A nanobody against dynein light chain

The binder, a nanobody, covered a largely hydrophobic surface on a bilaterian dynein light chain, formed by a helix, the neighbouring strands and their loops. All structures and effects on binding described here came from computer prediction, with none measured in a laboratory.

Target sequence: MLICRRRCNRTRWSVLLRHWKSIEKDIAAHIKKEFDKKYSPTWHCIVGRNFGSYVTHETKHFIYFYLGQVAILLFKSG

Starting nanobody: QVQLQESGGGLVQPGGSLRLSCAASGSISSSDIMGWYRQVPGKERELVATIIGRDNTGFADSARGRFTISRGNAKNTVYLQMNNLKPEDTAVYYCWSLSLDGGITETWGQGTQVTVSS

Numbering runs sequentially along each chain and follows no antibody scheme. Every replacement was in the binder, and each variant was made from and compared with the current lead, initially the starting nanobody.

1. The variant had valine in place of Met34 (CDR1), which had no steady target contact, and threonine in place of Gly58 (CDR2), which grazed target Ile23. With these, the binder was predicted to bind more tightly, and the variant became the current lead. Thr58 packed against target Ile23 and Asp26 and hydrogen-bonded to the latter, while framework Tyr37 gained a hydrogen bond to the backbone of target Gln69. Val34 made no steady contact, so threonine seemed the likelier contributor, though neither replacement was tested alone.

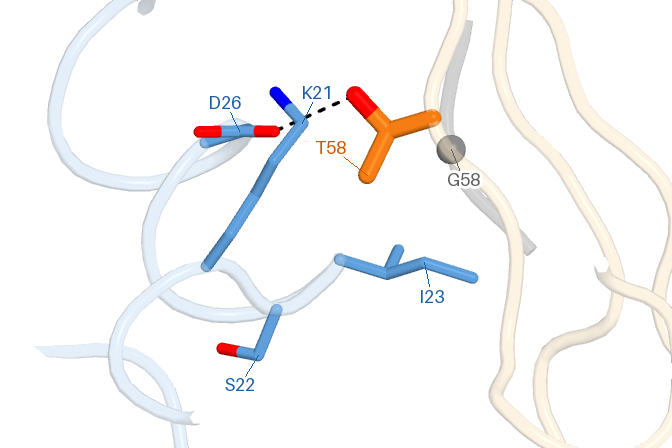
Threonine in place of Gly58 with target Lys21, Ser22, Ile23 and Asp26, showing the old side chain in gray, the new in orange and the target's residues in blue. Each close-up shows one of several predicted models, with close polar atoms joined by dashes; a bond that most other predictions lack is treated as absent in the text.

2. Isoleucine went in place of Thr58, which touched target Ile23 and hydrogen-bonded to Asp26. Predicted recognition of the target was far poorer. The binder adopted a different pose, with Ile58 against target Ile27, Leu67 and Val70. Isoleucine is branched like threonine but larger and has no hydroxyl, so it probably suited the site beside the aspartate badly.

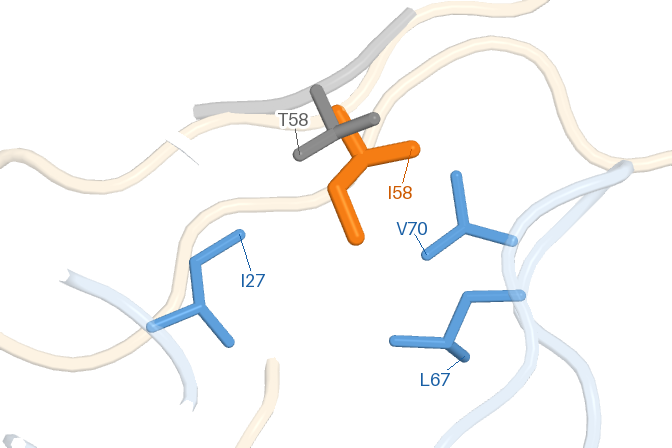
Isoleucine in place of Thr58, with the old binder overlaid on the variant's pose and target Ile27, Leu67 and Val70 drawn.

3. Proline went in place of Glu106 (CDR3), which lay against target Phe65 and Leu67. This was probably a neutral change for predicted binding, and it was not kept. Pro106 touched only Phe65. Elsewhere, binder Leu100 shifted its contacts, Leu47 reached target Val70, and Asp101 lost its salt bridge to target Lys38. The glutamate had apparently contributed little, or the gains and losses balanced.

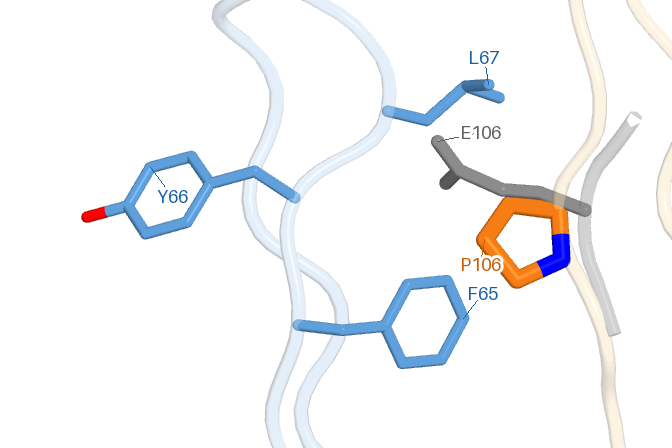
Proline in place of Glu106, with target Phe65, Tyr66 and Leu67.

4. Isoleucine in place of Thr58, the partner of target Ile23 and Asp26, was combined with arginine in place of Gly103 (CDR3), whose backbone hydrogen-bonded to target Tyr39. With both, the binder was expected to bind far less tightly. The pose changed, Ile58 again met target Ile27, Leu67 and Val70, and Arg103 found no steady partner. Isoleucine alone had done similar harm, so the arginine's effect remained unknown.

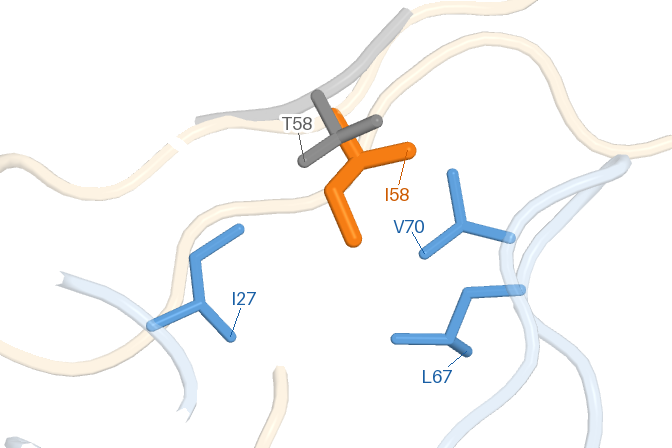
Isoleucine in place of Thr58, with the old binder overlaid on this variant's pose and target Ile27, Leu67 and Val70 drawn.

5. The variant had valine in place of Thr50 (CDR2), which touched target Ile27, and lysine in place of Leu100 (CDR3), which packed against target Ile31, Glu34 and Phe35 and made a backbone hydrogen bond to Tyr39. Modelled recognition was far poorer, and no reliable pose emerged. Burying a charge against Ile31 and Phe35 was a plausible cause, although the valine could not be excluded.

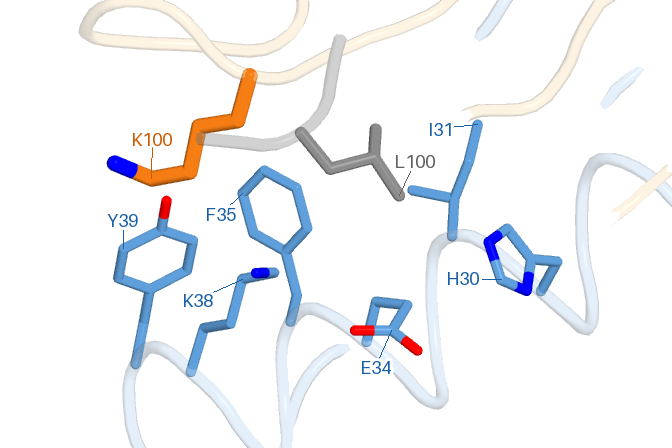
Lysine in place of Leu100, overlaid on the lead's pose, with target Ile31, Glu34, Phe35 and Tyr39.

6. Phenylalanine went in place of Ile33 (CDR1), which rested on target Ile27 and His30, and lysine in place of Gly102 (CDR3), whose backbone bonded to target Tyr39. The prediction was for a worse binder. In an altered pose, Phe33 lay among target Ile27, Ile31, Phe65, Leu67 and Ile72, and Lys102 had no steady contact. The ring may have competed for the surface that CDR3 had covered, but the two effects were not separated.

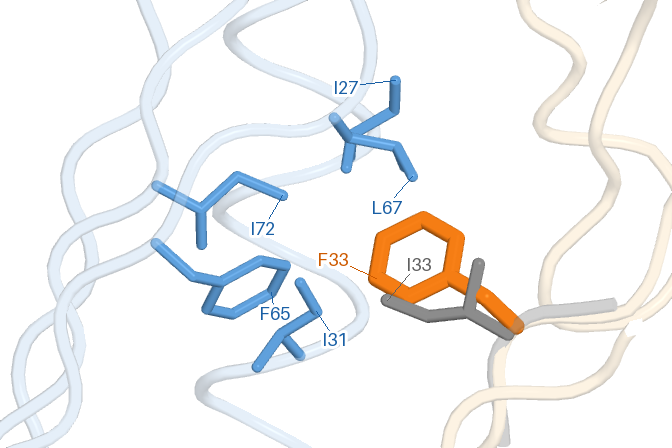
Phenylalanine in place of Ile33, with the old binder overlaid on the variant's pose and target Ile27, Ile31, Phe65, Leu67 and Ile72 drawn.

7. Phenylalanine went in place of Ser31 (CDR1), which touched target Glu34 and made a backbone hydrogen bond to His30, and glutamine in place of Gly103, a backbone partner of target Tyr39. With this pair, computed binding was far weaker. The binder could not be placed with confidence. Either larger side chain might have crowded a spot where the backbone closely approached the target.

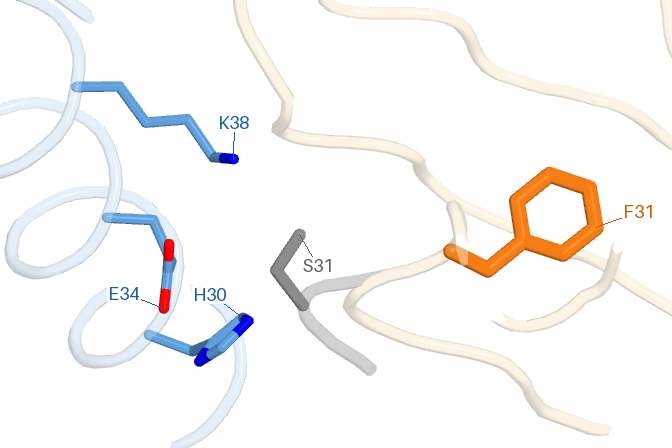
Phenylalanine in place of Ser31, overlaid on the lead's pose, with target His30, Glu34 and Lys38.

8. Aspartate went in place of Ser30 (CDR1), which had no steady target contact. Predicted recognition was intact, and the current lead was retained. Asp30 also stayed clear of the target, which probably explained the tolerance. Binder Thr50 lost its contact with target Ile27 at no evident cost.

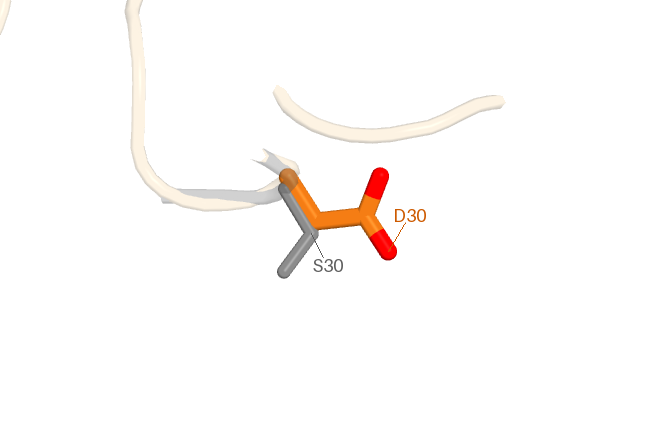
Aspartate in place of Ser30, with no target residue near enough to be drawn.

9. Lysine went in place of Phe59 (CDR2), which only brushed target Ile23. The change was computed to be about neutral and was not carried forward. Lys59 brushed the same residue, suggesting a position too peripheral for its chemistry to matter much.

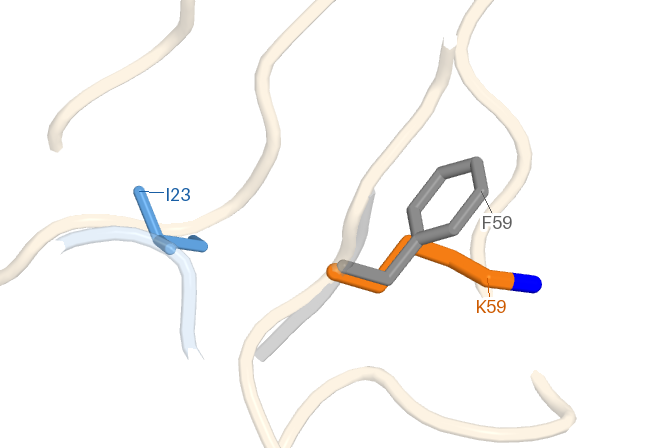
Lysine in place of Phe59, with target Ile23.

10. The variant had tryptophan in place of Ile52 (CDR2), which packed against target His30, and threonine in place of Ile104 (CDR3), which sat among target Ile31, Phe35, Ile63 and Phe65. With these, the binder was predicted to bind far less tightly. No dependable pose was found. A hydroxyl would be poorly accommodated in that hydrophobic pocket, though the bulky tryptophan could also have contributed.

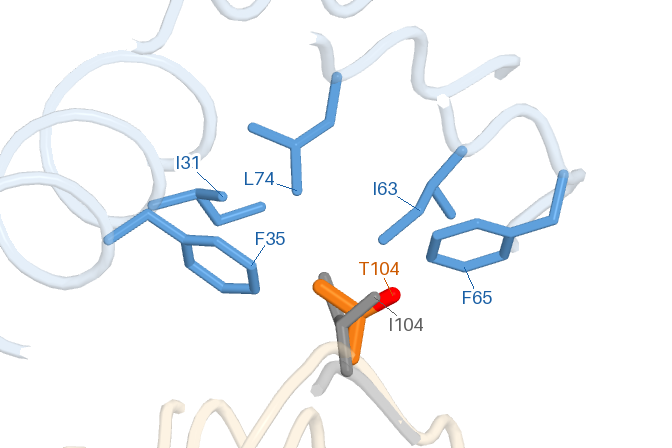
Threonine in place of Ile104, overlaid on the lead's pose, with target Ile31, Phe35, Ile63 and Phe65.

11. Tyrosines went in place of both Leu98 (CDR3), which lay on target Phe65 and Leu67, and Leu100, which packed against target Ile31, Glu34 and Phe35. Expected recognition was far poorer, with no convincing pose. One or both rings were perhaps too large or too polar for spaces that had held leucine.

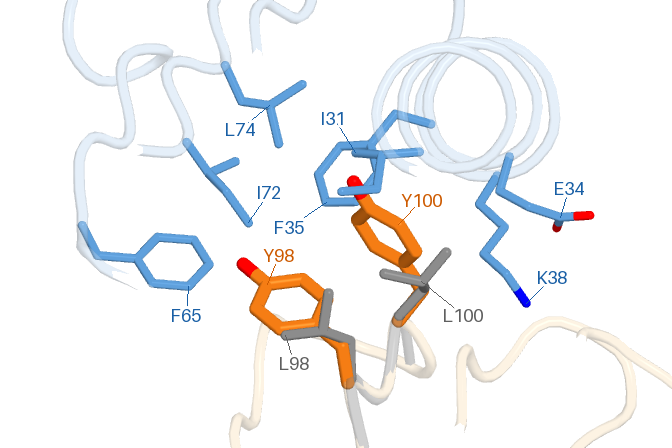
Tyrosines in place of Leu98 and Leu100, overlaid on the lead's pose, with target Ile31, Glu34, Phe35 and Phe65.

12. Phenylalanine went in place of Leu100 and valine in place of Ile104, both of which touched target Ile31 and Phe35. This was predicted to be a far worse binder, and its position on the target was uncertain. Both replacements were hydrophobic, so shape apparently mattered too, although the larger ring and the shorter valine were not tested separately.

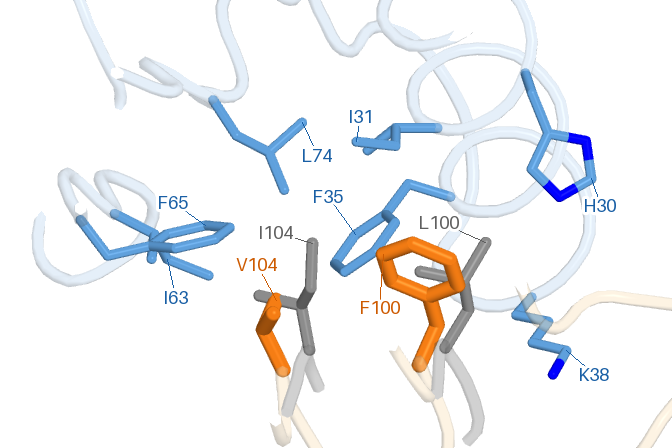
Phenylalanine in place of Leu100 and valine in place of Ile104, with target Ile31, Phe35, Ile63 and Phe65.

13. Alanine went in place of Leu98, which covered target Phe65 and Leu67. With this alone, modelled binding was far weaker, and no trustworthy pose remained. A methyl group probably could not fill the space over the target's strand, which marked the leucine as a likely anchor.

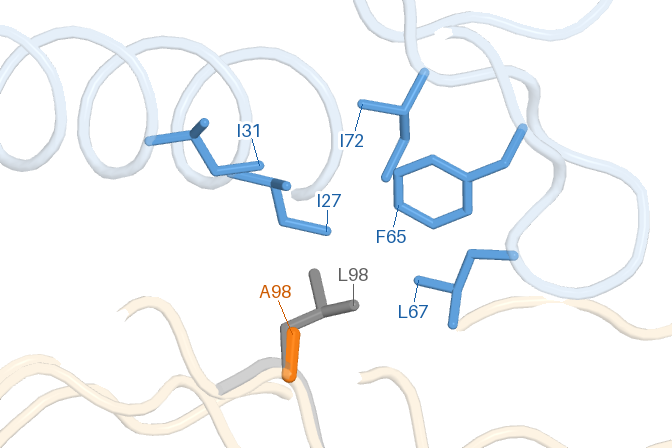
Alanine in place of Leu98, overlaid on the lead's pose, with target Ile31, Phe65, Leu67 and Ile72.

14. Glutamine went in place of Glu106, which lay against target Phe65 and Leu67. Predicted recognition was better, and this variant became the current lead. Gln106 still packed on Leu67 and hydrogen-bonded to the backbone of target Tyr66. Unlike a carboxylate, an amide can donate a hydrogen bond and brings no charge to a hydrophobic surface, and either property could have helped.

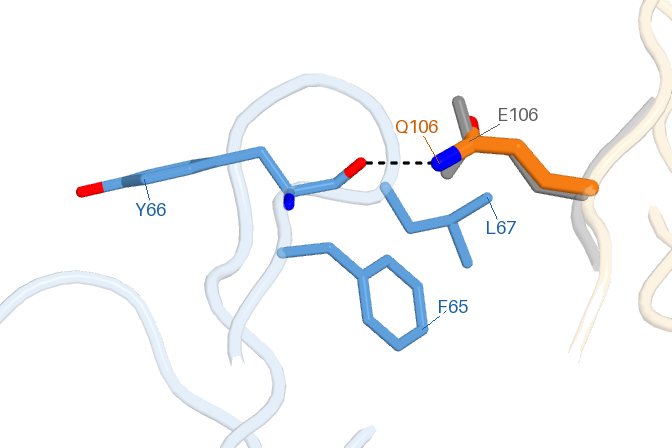
Glutamine in place of Glu106, with target Phe65, Tyr66 and Leu67.

15. Threonine went in place of Asp101 (CDR3), which formed a salt bridge with target Lys38, and leucine in place of Ile104, in the pocket of target Ile31, Phe35, Ile63 and Phe65. The result was computed to be a worse binder. Thr101 made a backbone hydrogen bond to Lys38, Leu104 reached only Ile31 and Phe65, and binder Leu100 and Gly102 lost their bonds to target Tyr39. The salt bridge had vanished harmlessly in variant 3, so poorer pocket filling seemed the likelier cause, though it was not isolated.

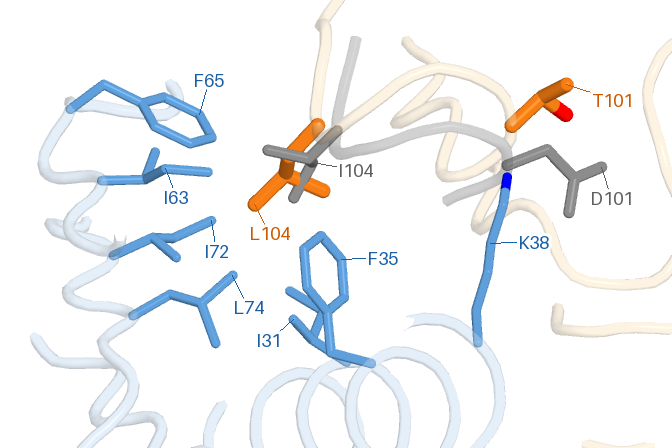
Leucine in place of Ile104 and threonine in place of Asp101, with target Ile31, Phe35, Lys38, Ile63 and Phe65.

16. Phenylalanine went in place of Gln106, which touched target Leu67 and bonded to the backbone of Tyr66. With it, the binder was expected to bind less tightly. Phe106 packed against Phe65 and Leu67 without the hydrogen bond, and binder Tyr37 lost its hold on target Leu67. Hydrophobic bulk apparently did not make up for the amide.

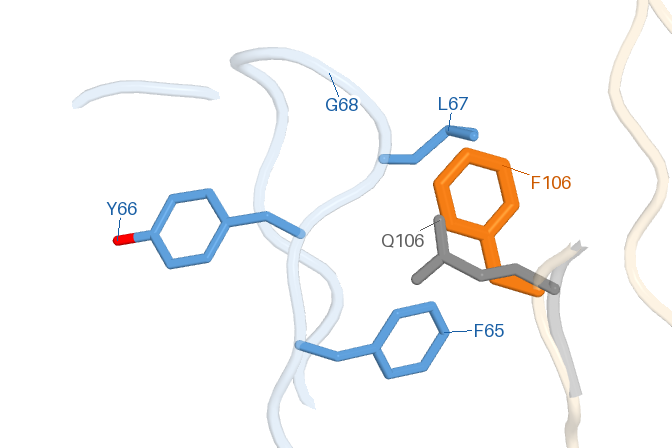
Phenylalanine in place of Gln106, with target Phe65, Tyr66, Leu67 and Gly68.

17. The variant had leucine in place of Phe59, which grazed target Ile23, and aspartate in place of Gly102, a backbone partner of target Tyr39. Modelled recognition was intact, and the current lead stayed. Leu59 lightly touched target Ser22 and Ile23, and Asp102 only skimmed Tyr39. Binder Leu100 left target Phe35 and traded its bond to Tyr39 for one to Lys38, while Asp101 lost its salt bridge. The loop tip seemed able to rearrange at little cost.

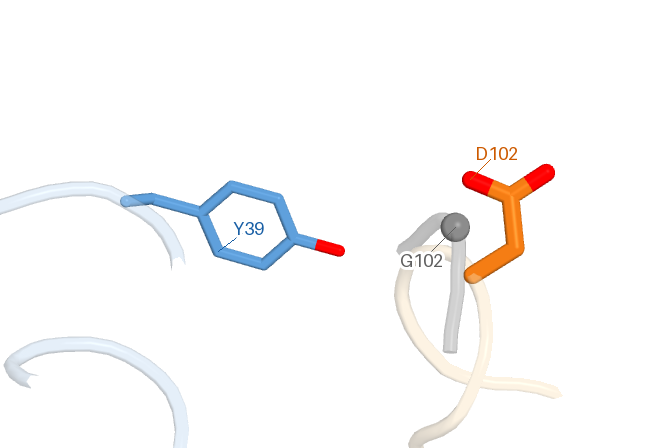
Aspartate in place of Gly102, with target Tyr39.

18. Tryptophan went in place of Ile52, which rested on target His30. The prediction was for a worse binder. Trp52 packed against target Asp26 and His30 and hydrogen-bonded to the latter, but binder Thr58 lost its bond to Asp26, and binder Ile33 and Gln106 slipped off target Ile27 and Leu67, respectively. The ring probably displaced more useful contacts than it added. The milder loss than in variant 10 suggested that Thr104 had contributed there.

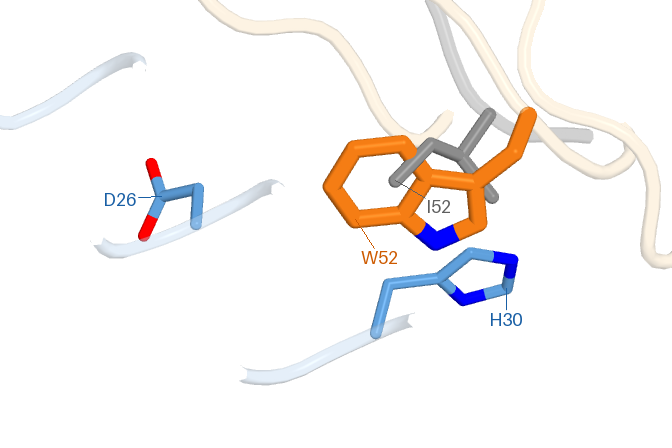
Tryptophan in place of Ile52, with target Asp26 and His30.

The best design overall was variant 14, with valine in place of Met34, threonine in place of Gly58 and glutamine in place of Glu106. It was predicted to bind far better than the start, and its modelled interface was moderately confident.

Final nanobody: QVQLQESGGGLVQPGGSLRLSCAASGSISSSDIVGWYRQVPGKERELVATIIGRDNTTFADSARGRFTISRGNAKNTVYLQMNNLKPEDTAVYYCWSLSLDGGITQTWGQGTQVTVSS

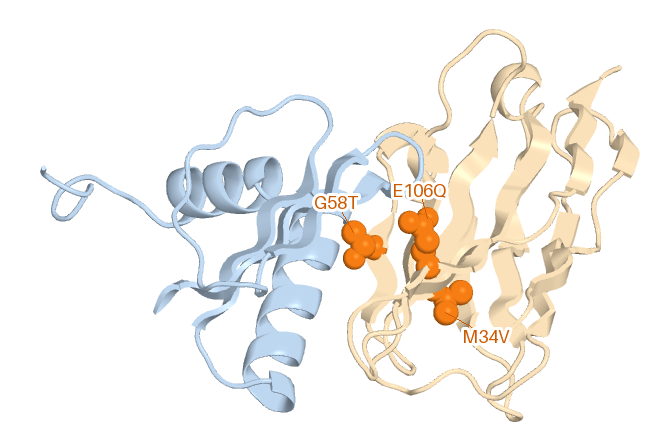
The final complex, with the target in pale blue, the binder in pale orange and side chains that differ from the start as orange spheres.

The predictions favored a close-fitting aliphatic core in the binder's CDR3: Leu98 on target Phe65 and Leu67, Leu100 on Ile31 and Phe35, and Ile104 in the pocket that included Ile63. Only Leu98 was tested alone, but every variant altering these positions fared worse. Binder Tyr37, Trp96 and Trp108, never varied, also covered target Leu67.

Around that core, the predictions favored uncharged hydrogen-bonding side chains: threonine at binder position 58 for target Asp26, and glutamine at 106 for the backbone of target Tyr66. Binder positions 30 and 59 were tolerant, and the salt bridge to target Lys38 appeared dispensable. They disfavored isoleucine at binder position 58, tryptophan at 52, phenylalanine at 106 and alanine at 98, and, on the weaker evidence of paired replacements, added bulk at 31, 33 and 103 or any change of shape or polarity at 100 and 104.